The target is PhnG, a subunit of the alpha-D-ribose 1-methylphosphonate 5-triphosphate synthase of Gammaproteobacteria. The site comprises the edge and face of its β-sheet and the adjoining N-terminal helix. All structures and binding outcomes described here are computed, not measured.

Target sequence: MEQEKQTPRQRWMSVLARTDANALITHWDKLALDPQYQLVRAPELGLAQVRARMGGTGNAFNMGDVTITRAVVRLGSGELGYSYVTGRNKRHAELAAVVDAMMQTSAHDALQQALISPLAAEKAEQEQLRAREVATSKVDFFTMVRGEDE

Starting minibinder, 94 residues: GEIVYFEVEWKSEEDPRPIRFTFVVEELEAFEKLSPEELEDLIELIIRYSFMLEDEREENADADAYEDAEDDLQESLEENGWLNLLDFREEEED

Predicted starting complex, target first:
């Protein structure tokens, strides 16, 4: 029975990366936590450009540009946390890294229930709405890739 | 045909020197069947783990942690049937 396609860490990192920054901050603030940590890599903003090329002779085409903010933290207890969130919100990136590190500690179950699971549920609702909006873009993509279909 | 190369180029606002990640999709038909959500998940997965691998090498210097992260990415790609994660430059030198 294939119940897990990703590790538990892959799942919570995906939730943290894709959630709305305000939702994460709101849920985090309610917890009133004050963990000790150091910034190993301060939040860094940049642009990821994704391109695809078919075969050795195909021309590259742009799949999209994604603004990413990323950070690395280390808890006082030693765990490293990473983030790579979409958008320009440095607080989002820092918090996501802190939560990633804390999910590797005895705080895991509390954060799963109070933070990760609620954010995942909110994202699932947003994904249903977004899927209806993005279907048109997929059709345009396949038309471009094949080139000959009309 | 049957091979698609993906290039992810990262350019930081604080350091303009680009960082590149390259990977290969061996099955074009499997790629074409991805839903919009699956395509976004695939791109995010590649970006996420490429950065995590880079950061693990630089900050932790722990070979076991680096290998574990690489194995996690490999397992995820294999379970979805999407990718063989290869360094593009290594394929050019043969």
């Amino acid at each position: 029975m294939e119940q897990e396609k990703q590790t538990p860490r892959q799942r919570w990192m995906s939730v943290l990366a894709r959630t709305d920054a305000n939702a994460l901050i709101t849920h985090w603030d309610k917890l009133a936590l004050d963990p000790q940590y150091q910034l190993v890599r301060a939040p860094e903003l940049g642009l990821a450009q994704v391109r695809a090329r078919m075969g050795g002779t195909g021309n590259a085409f742009n799949m999209g540009d994604v603004t990413i903010t990323r950070a690395v933290v280390r808890l006082g207890s030693g765990e490293l946390g990473y983030s790579y969130v979409t958008g320009r919100n440095k607080r989002h990136a820092e918090l996501a890294a802190v939560v990633d590190a804390m999910m590797q500690t005895s705080a895991h179950d509390a954060l799963q229930q109070a933070l990760i699971s609620p954010l995942a549920a909110e994202k699932a609702e947003q994904e249903q709405l977004r899927a209806r909006e993005v279907a048109t873009s997929k059709v345009d993509f396949f038309t471009m890739v094949r080139g000959e279909d009309e | 045909g049957e091979i698609v190369y993906f290039e992810v180029e990262w350019k930081s606002e604080e350091d303009p020197r680009p960082i590149r990640f390259t990977f290969v999709v061996e099955e074009l038909e499997a790629f074409e069947k991805l839903s919009p959500e699956e395509l976004e998940d695939l791109i995010e997965l590649i970006i996420r783990y490429s950065f995590m691998l880079e950061d693990e090498r630089e900050e932790n210097a722990d070979a076991d942690a680096y290998e574990d992260a690489e194995d996690d990415l490999q397992e995820s790609l294999e379970e979805n049937g999407w990718l063989n994660l290869l360094d593009f430059r290594e394929e050019e030198e043969d």

In the starting model, binder strand 1 pairs with the target backbone between L45 and G55, while binder helix 1 lies across the sheet. Each design adds swaps to the reference, the best binder so far. Swaps always denote binder residues.

## Design 1

With D41A+I47R+E79D, the modelled complex seems more loosely bound. In helix 1, A41 loses the salt bridge to target R18, and R47 lies against target V50 and V66. In helix 2, the shorter D79 scarcely reaches target K5. Both the lost ion pair and a charge on nonpolar surface could contribute.

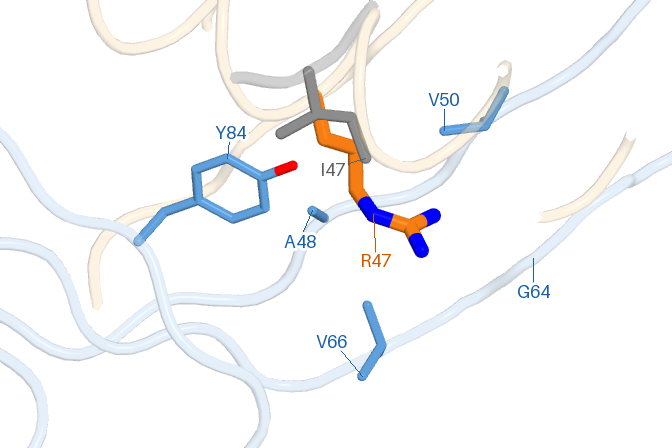
I47R near target A48, V50 and V66, with the old side chain gray, the new one orange and target residues blue. Dashes in these pictures mark polar contacts in a single prediction; the description keeps to bonds found in a majority of the models.

## Design 2

The E9F+E37Q+E44L mutant is predicted to bind about as the reference does, and is not retained. On strand 1, F9 keeps the backbone hydrogen bond to target Q49 and adds contact with target R51. In helix 1, Q37 meets target E127, while L44 still touches target R18 but forfeits the salt bridge. Added packing may offset the lost charge pairing.

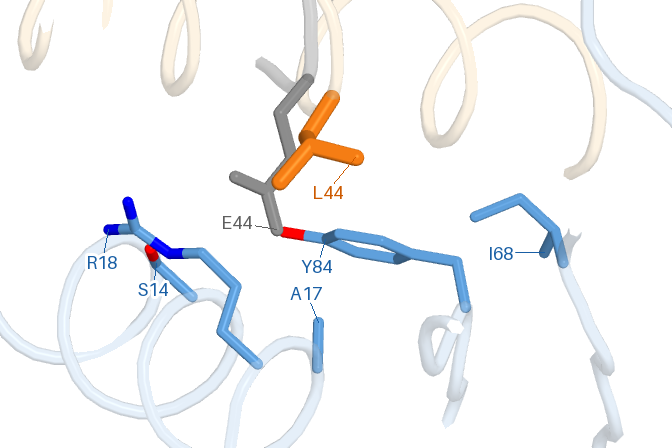
E44L with target S14, A17 and R18.

## Design 3

Versus the reference, V8S+K11V+E37A is predicted to bind far worse. No reliable pose emerges, so the cause is uncertain. In the reference, binder K11 pairs with the backbone of target L47, whereas V8 and E37 only graze the target. The two strand swaps may disturb the paired edge.

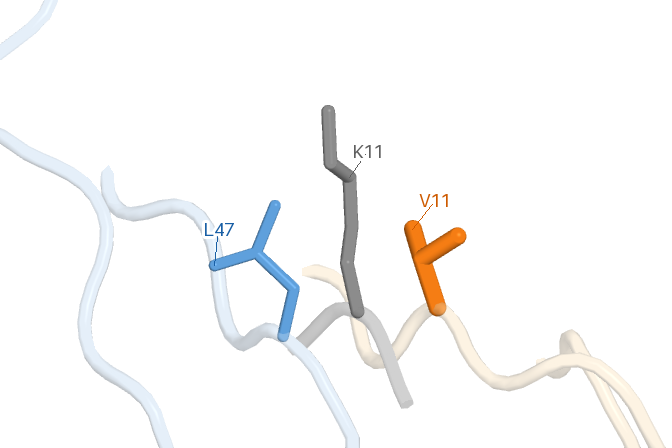
K11V beside target L47.

## Design 4

With K11P+S35P+D55S, the complex is expected to be far more loosely bound. The binder cannot be placed with confidence. Proline lacks an amide hydrogen and could disrupt strand pairing with target L47. Serine cannot reproduce the salt bridge from binder D55 to target R41. The replaced loop residue S35 only brushes target K138.

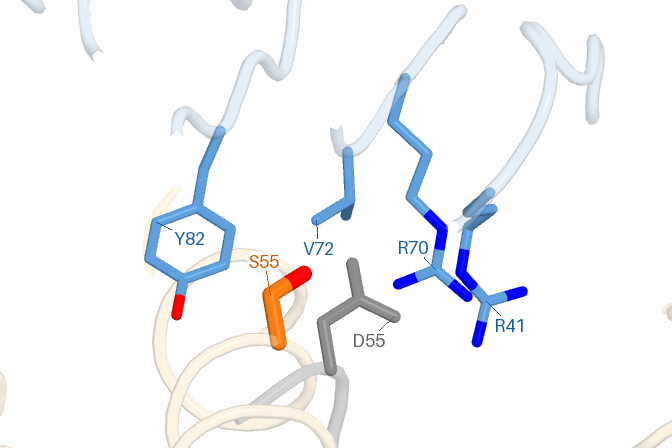
D55S with target R41, R70, V72 and Y82.

## Design 5

The F6P+K11R+E37D mutant is predicted to bind less avidly than the reference. Binder F6 rests against target A52, whereas P6 makes only glancing contact. R11 preserves the backbone bond to target L47, and D37 stays peripheral. Exchanging an aromatic ring for proline, a poor strand former, is a plausible cause.

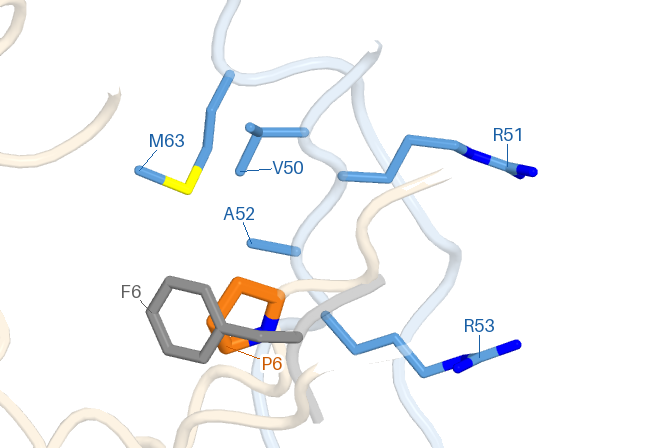
F6P near target V50, R51 and A52.

## Design 6

Versus the reference, S35Q+E40M+R48L is computed to bind about equally well, and is set aside. Loop residue Q35 gains contact with target K138, while M40 finds no stable partner. In helix 1, L48 stays against target Y84 without arginine's hydrogen bond, and touches target S14 instead of M13. New nonpolar contacts from binder I43 and I47 may compensate.

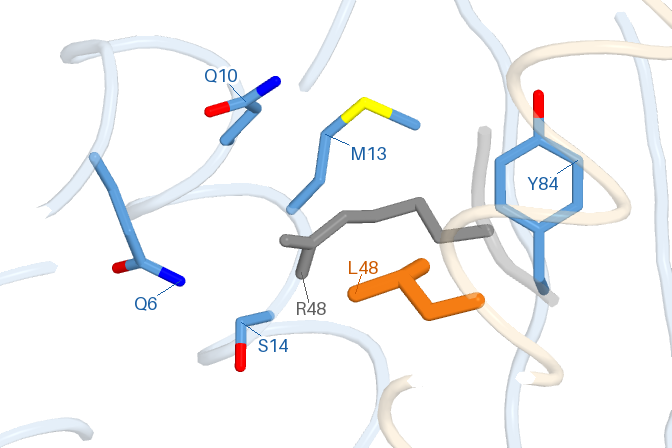
R48L with target M13, S14 and Y84.

## Design 7

With Y5K+D41N+F51R, predicted binding is far looser. No dependable pose is available. The swaps remove the binder Y5 ring from target R53 and G55, the D41 charge from target R18, and the F51 ring from target R70 and Y84. Placing cations where aromatic rings lie against arginines may cause repulsion.

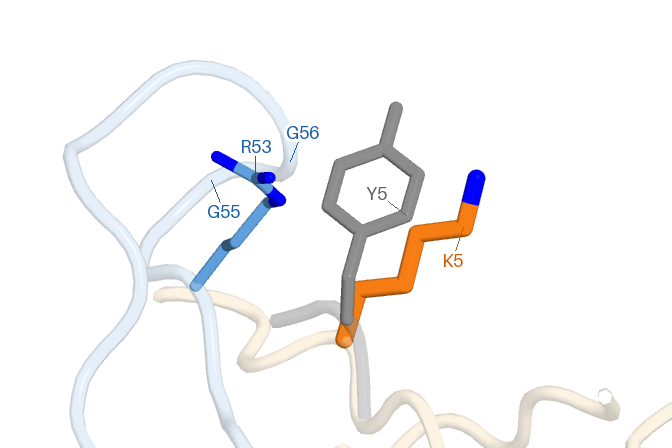
Y5K beside target R53, G55 and G56.

## Design 8

The E7Q+S76H+N80E mutant is expected to bind much as the reference does, and is not carried forward. Q7 retains the backbone bond to target R51, which needs no side-chain charge. In helix 2, H76 hydrogen-bonds to target Q10, which serine only skims, while E80 has no lasting contact. Binder E79 loses contact with target K5, perhaps cancelling any gain.

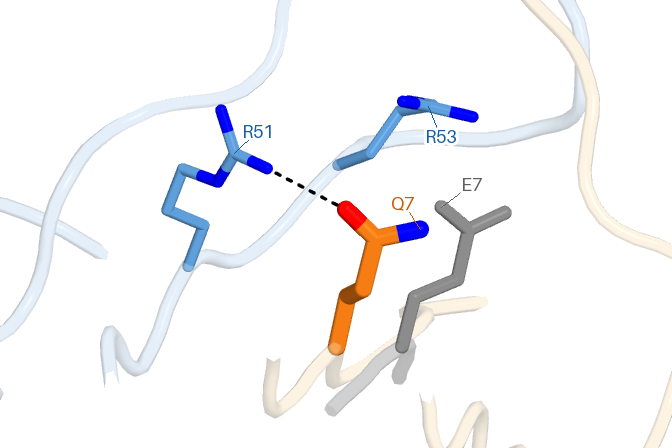
E7Q with target R51 and R53.

## Design 9

Versus the reference, E9K+F51W+M52K is predicted to bind worse. Its pose is too uncertain to interpret. In the reference, binder E9 pairs with target Q49, F51 lies against target R70 and Y84, and M52 against target M13 and Y82. The larger indole may fit poorly, or the added positive charge may be excessive for this arginine-rich sheet.

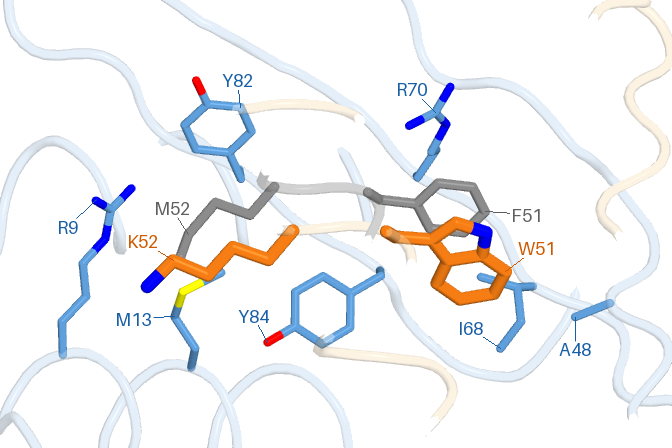
F51W+M52K among target R9, M13, R70, Y82 and Y84.

## Design 10

With V8I+S12F+I47F, the modelled complex seems less tightly bound. I8 remains marginal. F12 exchanges serine's hydrogen bond to target E44 for broader packing, and F47 reaches target I68 and Y84. However, the pose shifts, separating binder F6 from target A52 and binder W10 from target G46 and L47. The extra bulk may displace strand 1.

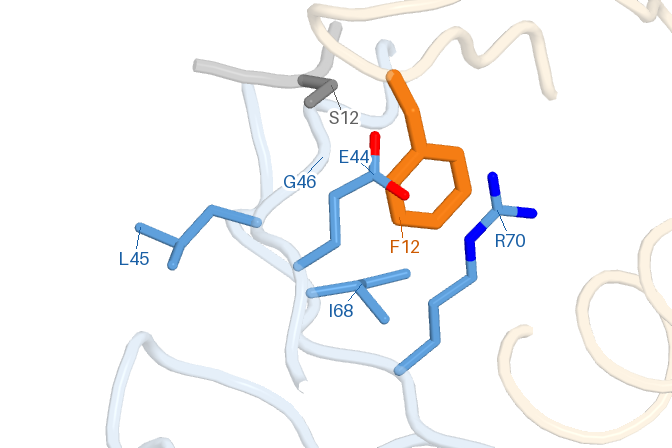
S12F with target E44, L45, G46 and R70.

## Design 11

The L39K+M52R+D72E mutant is predicted to bind far more avidly, and becomes the reference. K39 gives up leucine's contact with target M63, which binder I43 takes over, and binder I47 now meets target V66 and I68. R52 leaves target M13 and lies against target Y82 and Y84, despite the nearby like charge of target R9. In helix 2, E72 trades a backbone hydrogen bond to target Q10 for packing against target T7 and Q10.

Arginine's flat guanidinium suits aromatic rings, and helix 1 may sit better on the sheet, but no swap is tested alone.

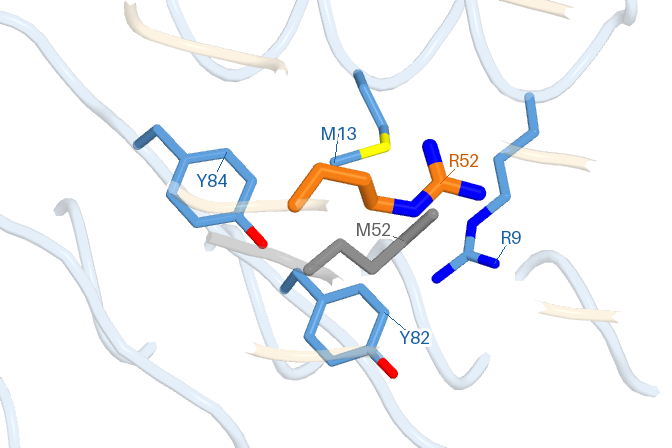
M52R with target R9, M13, Y82 and Y84.

## Design 12

Versus the reference, V4I+E14D+E93L is computed to bind better, and is carried forward. On strand 1, I4 touches target M54 as valine does. Loop residue D14 loses the salt bridge to target K90 and sits near the like-charged target E44. Position 93 has no persistent contact before or after. These contacts do not explain the gain.

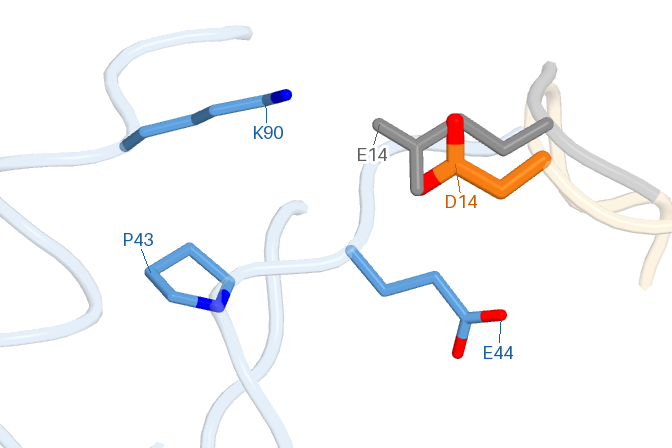
E14D with target P43, E44 and K90.

## Design 13

With E9I+E44M+N84K, the modelled complex seems more tightly bound, and this design becomes the reference. I9 keeps the backbone bond to target Q49, against which binder K11 now also packs. M44 replaces a faint contact with target R18 by packing against target V66, while position 84 stays off the interface. The strand preference of β-branched isoleucine and the nonpolar reach of methionine may both help.

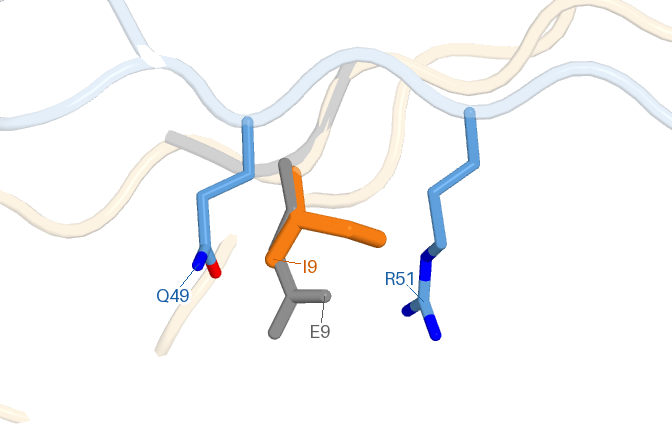
E9I beside target Q49 and R51.

## Design 14

The D55H+E59V+E79R mutant is expected to bind less avidly than the reference. H55 still touches target V72 and Y82, but lacks aspartate's salt bridges to target R41 and R70 and its hydrogen bond to target Y84. V59 loses a hydrogen bond with target R74 and most contact with target V40. In helix 2, R79 adds contact with target E4. The lost polar network probably outweighs that addition.

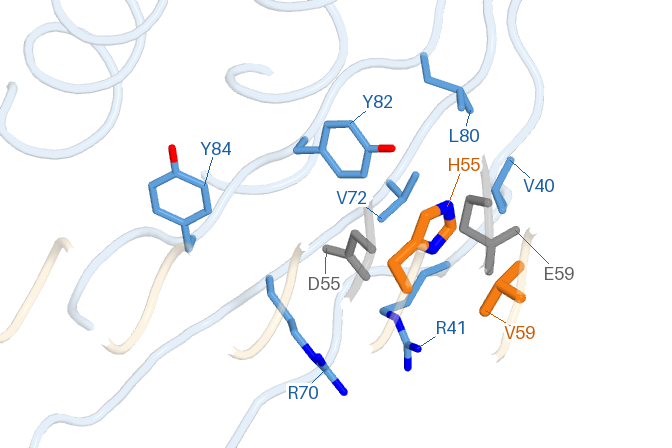
D55H+E59V with target V40, R41, R70, V72 and Y82.

## Design 15

Versus the reference, E7R+F31Y+R48A is predicted to bind worse. R7 keeps its backbone pairing but turns a salt bridge with target R53 into a like-charge encounter. Loop residue Y31 adds contact with target M54, and A48 still touches target Y84. Repulsion is a plausible cause, since neutral Q7 is tolerated in design 8, although the truncation at position 48 may also matter.

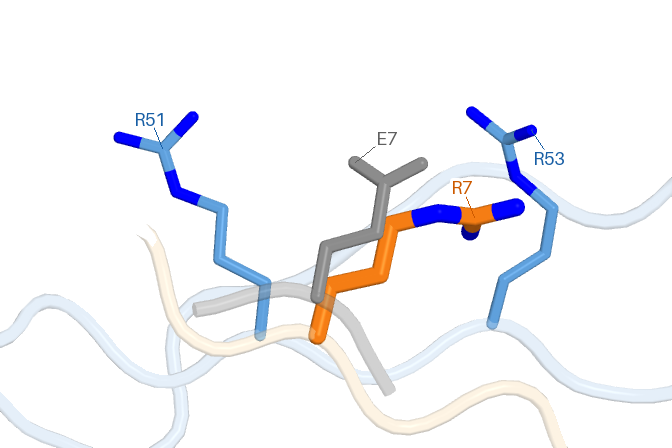
E7R with target R51 and R53.

## Final design and target preferences

The best binder is design 13, predicted to bind far better than the start, with a confidently modelled interface. It carries V4I+E9I+E14D+L39K+E44M+M52R+D72E+N84K+E93L.

Final sequence: GEIIYFEVIWKSEDDPRPIRFTFVVEELEAFEKLSPEEKEDLIMLIIRYSFRLEDEREENADADAYEDAEDELQESLEENGWLKLLDFREEELD

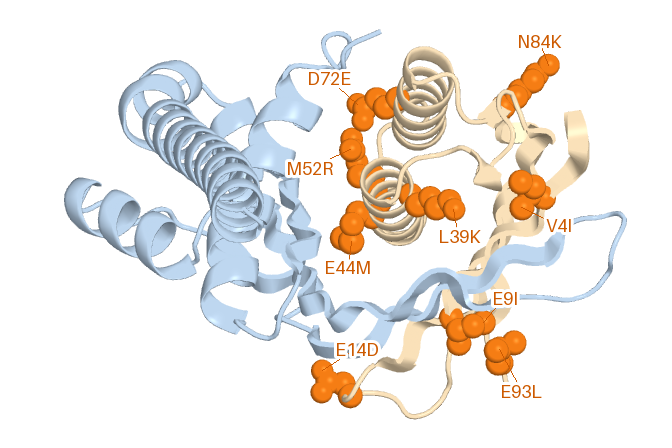
The final complex, with the target pale blue, the binder pale orange and side chains that differ from the start as orange spheres.

The predictions favor a binder strand that pairs with the target edge from L45 to G55 through positions 3, 5, 7, 9, 11 and 13. Aromatic binder F6 and W10 cover the adjacent sheet, acidic E7 faces target R53, and small, polar S12 bonds to target E44.

On helix 1, they favor nonpolar side chains at 43, 44 and 47 over target V50, M63, V66 and I68, followed by F51 and R52 against the target tyrosines. Acids at binder 54, 55 and 58 complement target R41 and R70, and polar helix 2 residues meet target Q10.

Because swaps are tested in groups, individual liabilities remain inferences. The predictions argue against proline in the pairing strand, cations at binder 5, 7, 47 or 51, bulky rings at 12 and 47 together, and loss of the acid at 55.